Residue replacements in an antibody Fv modelled against a DRTGG domain-containing protein

Target, a DRTGG domain-containing protein from Bacteroidota: MKISEIEKLLEGRVVCCEHKMDLSFEIACASDLMSDVLTLSHDNVLLITGLNNVSTIRTAEMSDIHCVILARNKTANAEMLALAKELGIVIIECPYSVFRASGVLFQTGIKPIY

Starting Fv, numbered sequentially along each chain: VH: EVQLQESGPSLVKPSQTLSLTCSVTGDSSTNIIWNWIRKFPGNKLEYMGYINDSGITGYNPSLESRISITRDTSKNQYYLQLNSVTTEDTATYFCARWDILSDVYYWGQGTTLTVSS VL: QAVVTQESALTTSPGETVTLTCRSSTGPRALRYFGNWVQEKPDHLFTGLIGGMGIRLPGVPARFSGSLIGDKAALTITGAQTEDEAIYFCALLEKVPWVFGGGTKLTVL

Here is the predicted structure of the unmutated complex.
Amino acid sequence: MKISEIEKLLEGRVVCCEHKMDLSFEIACASDLMSDVLTLSHDNVLLITGLNNVSTIRTAEMSDIHCVILARNKTANAEMLALAKELGIVIIECPYSVFRASGVLFQTGIKPIY
Amino acid sequence: EVQLQESGPSLVKPSQTLSLTCSVTGDSSTNIIWNWIRKFPGNKLEYMGYINDSGITGYNPSLESRISITRDTSKNQYYLQLNSVTTEDTATYFCARWDILSDVYYWGQGTTLTVSS
Amino acid sequence: QAVVTQESALTTSPGETVTLTCRSSTGPRALRYFGNWVQEKPDHLFTGLIGGMGIRLPGVPARFSGSLIGDKAALTITGAQTEDEAIYFCALLEKVPWVFGGGTKLTVL
Repeated sequence: MKISEIEKLLEGRVVCCEHKMDLSFEIACASDLMSDVLTLSHDNVLLITGLNNVSTIRTAEMSDIHCVILARNKTANAEMLALAKELGIVIIECPYSVFRASGVLFQTGIKPIY
Repeated sequence: EVQLQESGPSLVKPSQTLSLTCSVTGDSSTNIIWNWIRKFPGNKLEYMGYINDSGITGYNPSLESRISITRDTSKNQYYLQLNSVTTEDTATYFCARWDILSDVYYWGQGTTLTVSS
Repeated sequence: QAVVTQESALTTSPGETVTLTCRSSTGPRALRYFGNWVQEKPDHLFTGLIGGMGIRLPGVPARFSGSLIGDKAALTITGAQTEDEAIYFCALLEKVPWVFGGGTKLTVL
């Protein structure tokens, strides 16, 4: 599923790296525990989180995550946006809870890690 | 304040299993990686592996066949096991707590292990 | 796997500014965001100094600063003190396993 389609489905807004709207994802993970996210070994995982901290973007780079969905109307602060732009990591802001965002994406056939 | 203390034997014979304990006090945080690192004679540091808050482990490929990291959450203790040791495993062993959110890490005091016959 | 390279030794005097450098075989981008500096004092006392993005860690004296100079990470001690005599390790914390440099022995005479 492409970022452009995900943005629509989640009633979201892409706030970084808008030139990458054609990236697609088949696997997703939802977590606020960066210690778990860091351990992910799968390629091209879509991350759904409520943690709007620069550490989320640092962890995403460490785990080769290329798109982060911020749930619960969380917004990316200036530090997050600057790092995400530098690293080429897409950020989608979403009004949905982590549960609702995850549920919507799960119904499209995106697979969980476990 | 978070404090880490390594404990275990100071002398182990070749081919035996090394077992070390990291005892942690003052910690109540989440988003933590618990690491084992060793320093060889001559100032060379080697990252050995980690365990996270969920019990998931990751190991240095060079040690993967011999290493095991486990925990006891009720005791706030983290364990390193290294099988089939040789004299080249002689080092000072440290546990280290890495807080991913703040990028702050605390190192234990280290415990020196000599592998000798 | 990345190789992290540091000067083996440097000498300075109290009050002087000294700069330690760190290079990664994977280039300066990873060093900027995931390069860290750790100090080792006698009796295996390890203290984190500079975290990713050049951020000084809590409790670290203001004379320590991290930056990127060209293709290298740099630890600068502005107004070195005798207590700064130590071994300084550069570490790349981007991927497991973490990669350490060989350490720079700083002598303050």

Nothing was measured in the laboratory; all structures and effects were computational predictions.

Round 1 introduced VL M53I. Judged against the starting design, it conferred essentially no change in predicted binding. Met53, in CDR-L2, lay against target Leu83, which isoleucine only grazed, and VL Glu94 was no longer near the like charge of target Glu61. The lost packing may have mattered little or been offset by reduced repulsion. The starting sequence remained the working design.

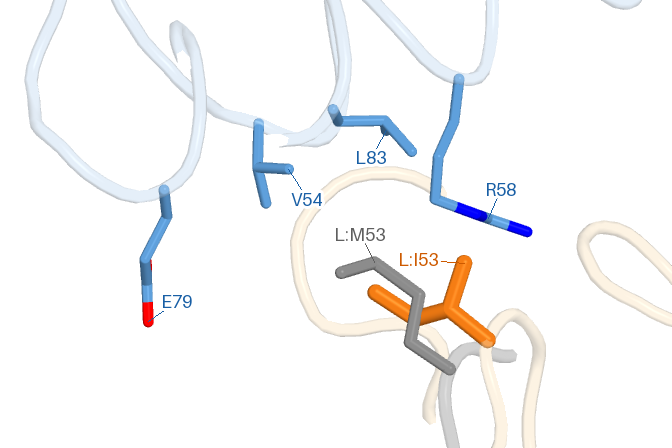
VL M53I with target Val54, Arg58, Glu79 and Leu83, showing the old side chain in gray, the new one in orange and target residues in blue. Each close-up shows one of several predicted models, with close polar atoms joined by dashes; a bond that most other predictions lack is treated as absent in the text.

For the VH I33P variant of round 2, predicted binding deteriorated sharply. Ile33, in CDR-H1, had rested on the helical target residues Ser35 and Leu38, whereas the variant could not be placed reliably on the target. Proline restricts the backbone and lacks an amide hydrogen, so it may have distorted the loop. Isoleucine was retained.

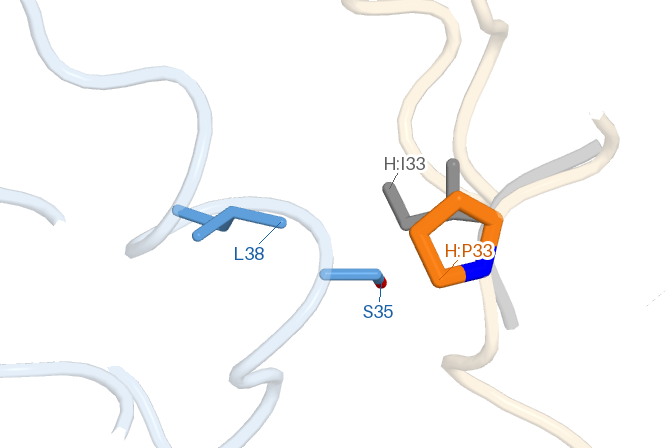
VH I33P, superimposed on the earlier design's pose, with target Ser35 and Leu38.

As a variant of the working design, VL K95N in round 3 was predicted to be a weaker binder and was set aside. Lys95, in CDR-L3, had hydrogen-bonded to the backbone of target Met62 and formed a salt bridge with target Asp64. The shorter, neutral asparagine only brushed Met62, and VH Asn52 lost its packing against target Thr39. Both reach and charge plausibly contributed.

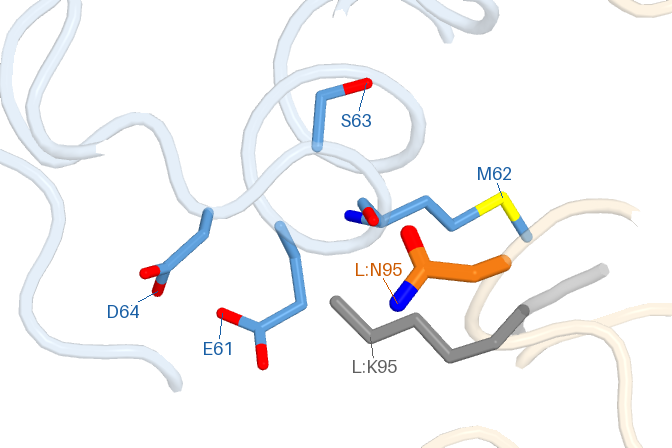
VL K95N with target Glu61, Met62, Ser63 and Asp64.

Judged against the working design, VL P97F in round 4 conferred improved predicted binding and was carried forward. Neither residue at this CDR-L3 position touched the target consistently, so the effect probably arose through the surrounding loop. VL Leu93 and Val96 gained hydrophobic contacts with target Met62 and Leu38, respectively, and VL Lys95 exchanged its salt bridge for a hydrogen bond to the backbone of target Leu40. VH Ile33 lost contact with target Leu38, and VL Glu94 no longer lay close to target Glu61.

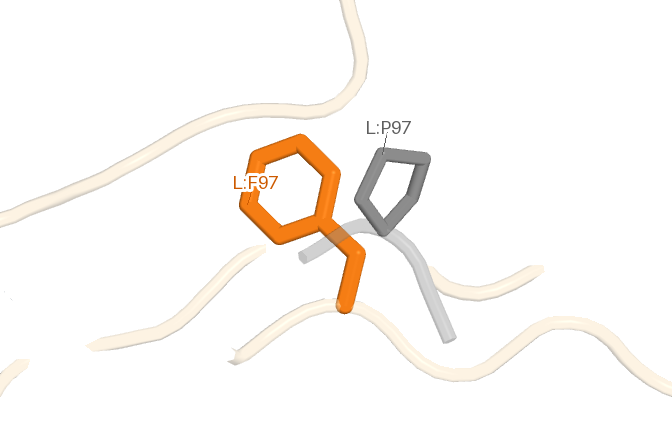
VL P97F, with no target residue near enough to be drawn.

For the VH D53E variant of round 5, predicted binding improved, and the replacement joined the working design. Both acids at this CDR-H2 position hydrogen-bonded to target Ser35. VH Asn31 gained a bond to the backbone of target Asp32, while VH Asn52 and Trp98 lost packing against target Ser35 and Met62, respectively. The longer glutamate may have preserved its bond while letting neighbouring residues settle differently.

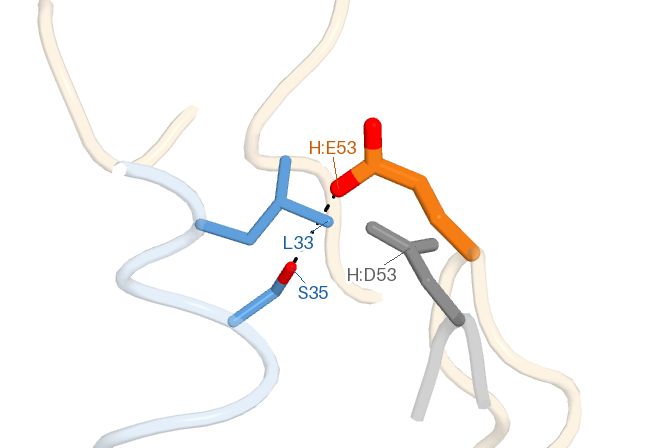
VH D53E with target Leu33 and Ser35.

As a variant of the working design, VH L101A + VL F34L in round 6 was a much weaker binder in the model and was discarded. VH Leu101 (CDR-H3) had contacted target Leu51, and VL Phe34 (CDR-L1) had covered target Arg58, Glu61 and Met62. The smaller side chains did neither, and the salt bridge from VH Asp103 to target Arg58 also disappeared. New hydrogen bonds from the CDR-H3 backbone to Arg58 apparently did not compensate. The effects of the two replacements could not be separated.

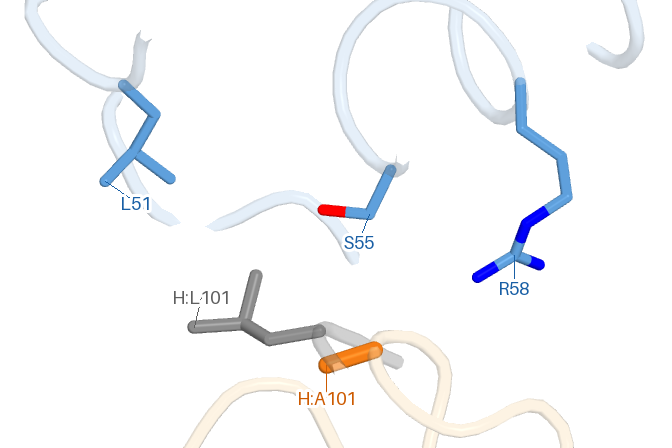
VH L101A with target Leu51, Ser55 and Arg58.

Judged against the working design, VH W98E in round 7 conferred greatly diminished predicted binding and was not kept. The CDR-H3 tryptophan had leaned on target Leu38, whereas glutamate found no stable partner. VL Tyr33 and Phe34 also lost contacts with target Arg58. A charged side chain was probably a poor substitute for a large ring beside this hydrophobic surface.

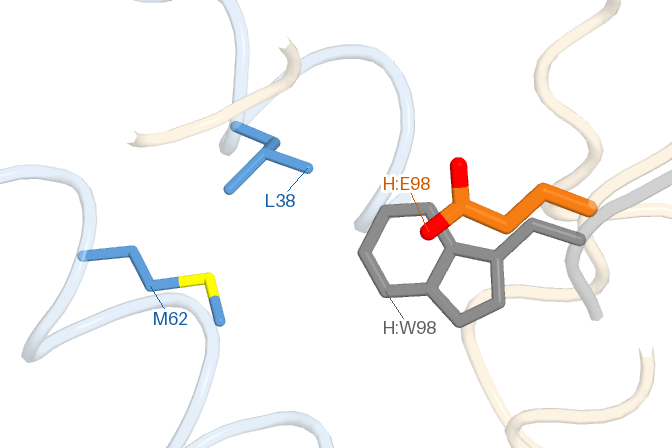
VH W98E with target Leu38 and Met62.

For the VH I33K variant of round 8, modelled binding deteriorated severely, and the working design was unchanged. Isoleucine had packed against target Ser35, but the lysine variant gave no dependable complex to inspect. Together with the proline result, this suggested a preference for a branched, nonpolar side chain.

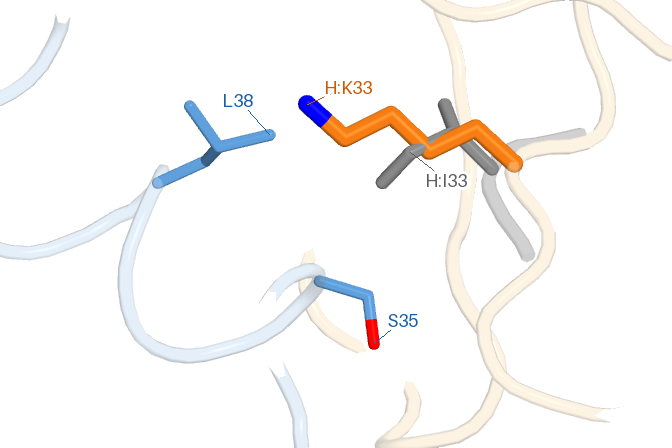
VH I33K, superimposed on the earlier design's pose, with target Ser35 and Leu38.

As a variant of the working design, VH S54E in round 9 was predicted to be a far weaker binder and was rejected. Ser54, in CDR-H2, had hydrogen-bonded to target Asp36. Glutamate instead pressed against target Leu33 and Asp36, bringing negative charges together. Exchanging a hydrogen bond for repulsion was the likely cause.

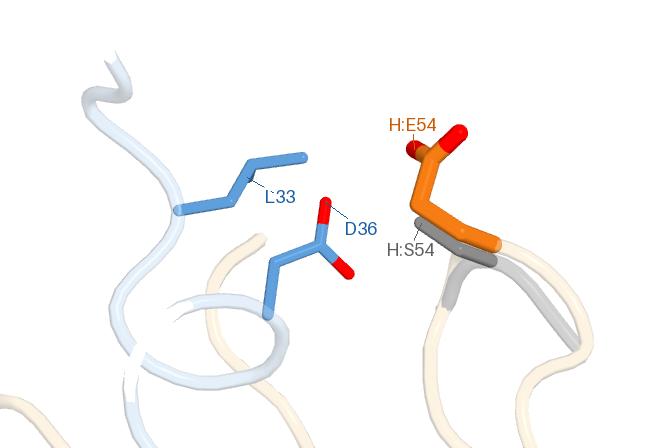
VH S54E with target Leu33 and Asp36.

Judged against the working design, VL R29G in round 10 conferred diminished predicted binding, so arginine stayed. Arg29, in CDR-L1, had initially contacted target Leu87 but by this stage formed a salt bridge with target Glu61. Glycine made no persistent contact, and VL Tyr33 and Phe34 lost interactions with target Arg58. The missing charge, and perhaps a more flexible loop, could account for the decline.

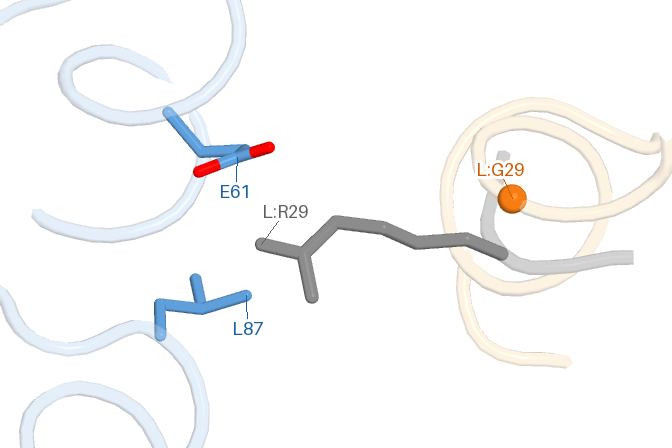
VL R29G with target Glu61 and Leu87.

For the VH N31S variant of round 11, predicted binding deteriorated greatly. Asn31, in CDR-H1, had hydrogen-bonded to the target backbone at Asp32 and Met34 while lying against target Leu33. Serine kept only the bond to Met34, probably because its short hydroxyl side chain could not span the same stretch as an amide. Asparagine was retained.

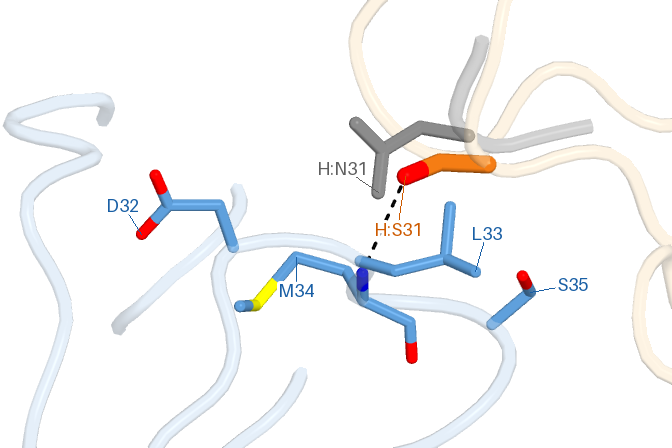
VH N31S with target Asp32, Leu33, Met34 and Ser35.

As a variant of the working design, VH I33V + VL R29M in round 12 was computed to be a weaker binder and was dropped. Valine scarcely reached target Ser35, and the uncharged methionine could not maintain the salt bridge to target Glu61. VL Arg32 also lost its salt bridge to target Glu86, and VL Tyr33 its contacts with target Arg58 and Leu83. Either replacement, or both, could have been responsible.

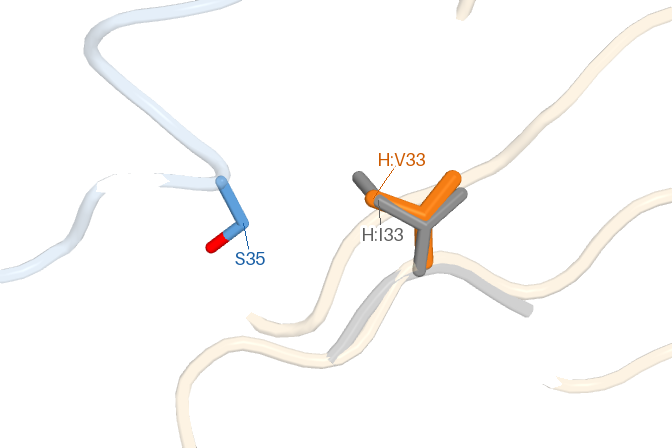
VH I33V with target Ser35.

Judged against the working design, VL R29D in round 13 conferred diminished modelled binding and was not adopted. The salt bridge to target Glu61 vanished with nothing in its place, and VL Tyr33 lost interactions with target Arg58, Leu83 and Glu86. Since glycine had fared similarly, the absence of arginine seemed a sufficient explanation, without invoking repulsion by aspartate.

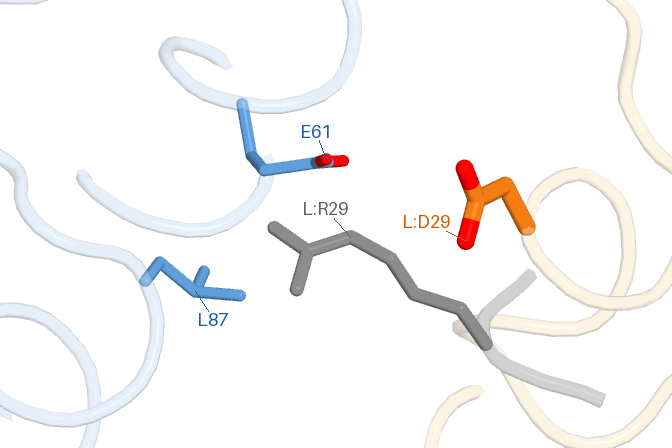
VL R29D with target Glu61 and Leu87.

For the VH I100Y + VL Y33E variant of round 14, predicted binding deteriorated steeply, and neither replacement was kept. VH Ile100 (CDR-H3) had nestled against target Met34, Ser35 and Leu38. VL Tyr33 (CDR-L1) had lain across target Leu83, Glu86 and Leu87, hydrogen-bonding to Glu86 and, through its backbone, to target Arg58. No reliable binding geometry emerged for the variant, so crowding by the new tyrosine and repulsion between the new glutamate and Glu86 both remained conjectures.

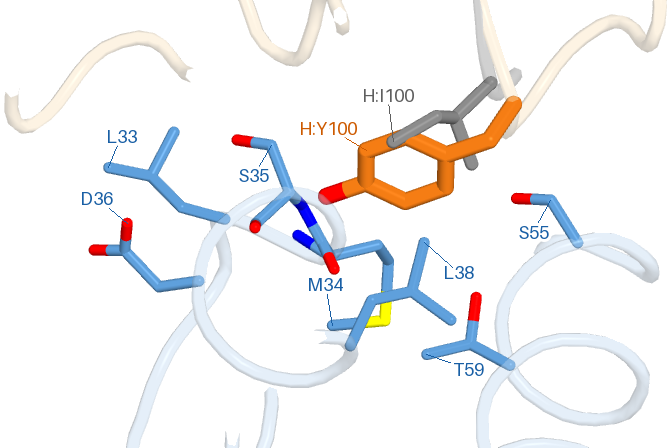
VH I100Y, superimposed on the earlier design's pose, with target residues including Met34, Ser35 and Leu38.

As a variant of the working design, VH N52V + VH L101T in round 15 was predicted to be a weaker binder and was set aside. Asn52, in CDR-H2, had hydrogen-bonded to target Asp36 and the backbone of target Ser35; valine offered only packing, against target Ser35 and Thr39. Threonine gave up leucine's contact with target Leu51 and merely skimmed target Ser55. VH Glu53 also lost its bond to Ser35. Lost polar bonds and lost hydrophobic packing were both plausible causes.

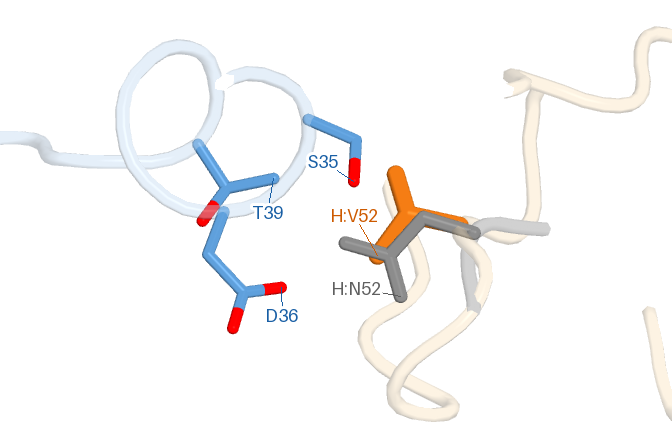
VH N52V with target Ser35, Asp36 and Thr39.

Judged against the working design, VL G35L + VL W98L in round 16 conferred improved predicted binding, and both replacements were carried forward. These positions, in CDR-L1 and CDR-L3, made no sustained contact with the target before or after. VH Asn52 regained packing against target Ser35, but the contacts otherwise left the improvement unexplained. Repacking within the Fv was possible, and neither replacement could be credited alone.

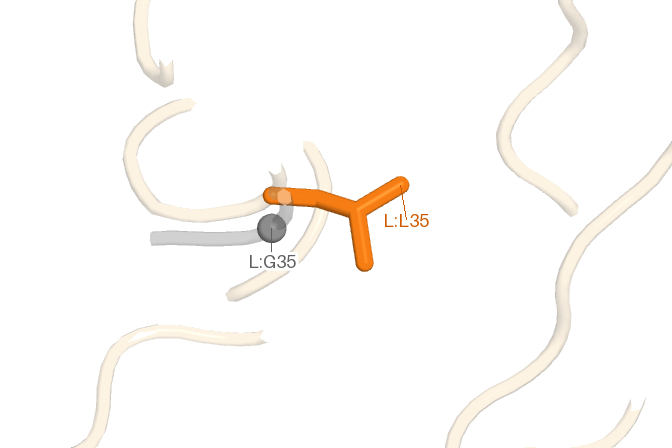
VL G35L, with no target residue near enough to be drawn.

For the VH S54F + VL R29N variant of round 17, predicted binding deteriorated, and the pair was rejected. Phenylalanine lay against target Leu33 and Asp36 without serine's hydrogen bond, while asparagine lacked the salt bridge to target Glu61. VH Asn52 also lost its bond to Asp36, and VH Leu101 its contact with target Leu51. Added nonpolar bulk apparently did not make up for these losses, although the share of each replacement was unresolved.

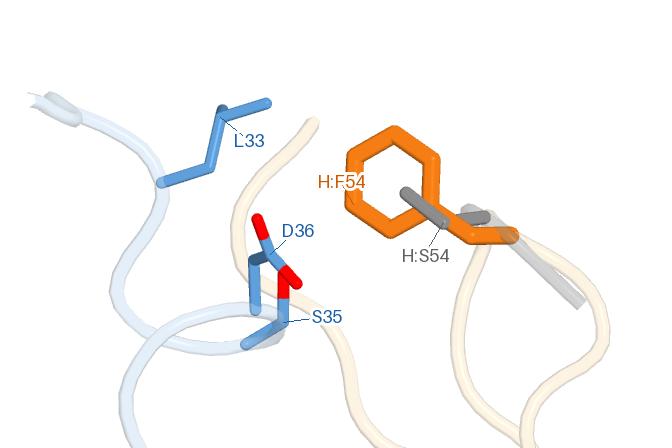
VH S54F with target Leu33, Ser35 and Asp36.

The best design overall was that of round 16, carrying VH D53E + VL G35L + VL P97F + VL W98L. It was predicted to bind far better than the starting Fv, with a confidently modelled interface.

Final design: VH: EVQLQESGPSLVKPSQTLSLTCSVTGDSSTNIIWNWIRKFPGNKLEYMGYINESGITGYNPSLESRISITRDTSKNQYYLQLNSVTTEDTATYFCARWDILSDVYYWGQGTTLTVSS VL: QAVVTQESALTTSPGETVTLTCRSSTGPRALRYFLNWVQEKPDHLFTGLIGGMGIRLPGVPARFSGSLIGDKAALTITGAQTEDEAIYFCALLEKVFLVFGGGTKLTVL

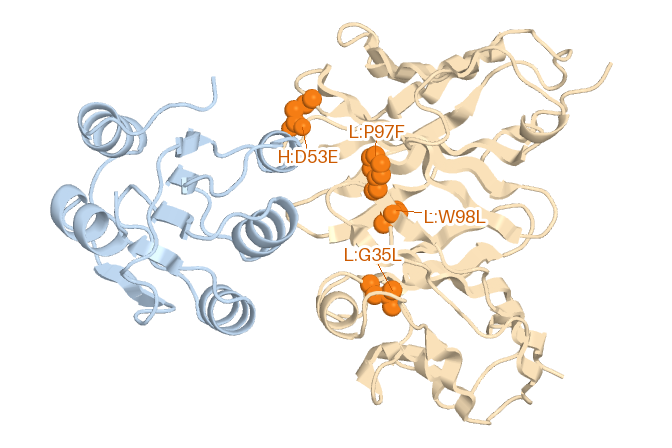
The whole final complex, with the target in pale blue, the binder in pale orange and side chains that differ from the start as orange spheres.

The predictions favored hydrogen-bonding side chains along target Asp32 to Asp36: asparagine at VH 31, glutamate at VH 53, serine at VH 54 and, on evidence from a paired replacement, asparagine at VH 52. Beside them, they favored nonpolar packing by VH Ile33 on target Ser35 and VH Trp98 on target Leu38, while arginine was preferred at VL 29 opposite target Glu61. Aliphatic VH Ile100 and Leu101 and aromatic VL Tyr33 and Phe34 also appeared to carry the interface, although they were changed only in pairs. Salt bridges from VH Asp103 to target Arg58 and from VL Arg32 to target Glu86 were present but never directly tested.

Predicted gains came from lengthening an existing polar side chain and from hydrophobic replacements at VL 35, 97 and 98, away from direct contact. The predictions argued against proline or lysine at VH 33, glutamate at VH 54 or VH 98, and shortening or neutralizing side chains that reached the target's backbone or acidic groups.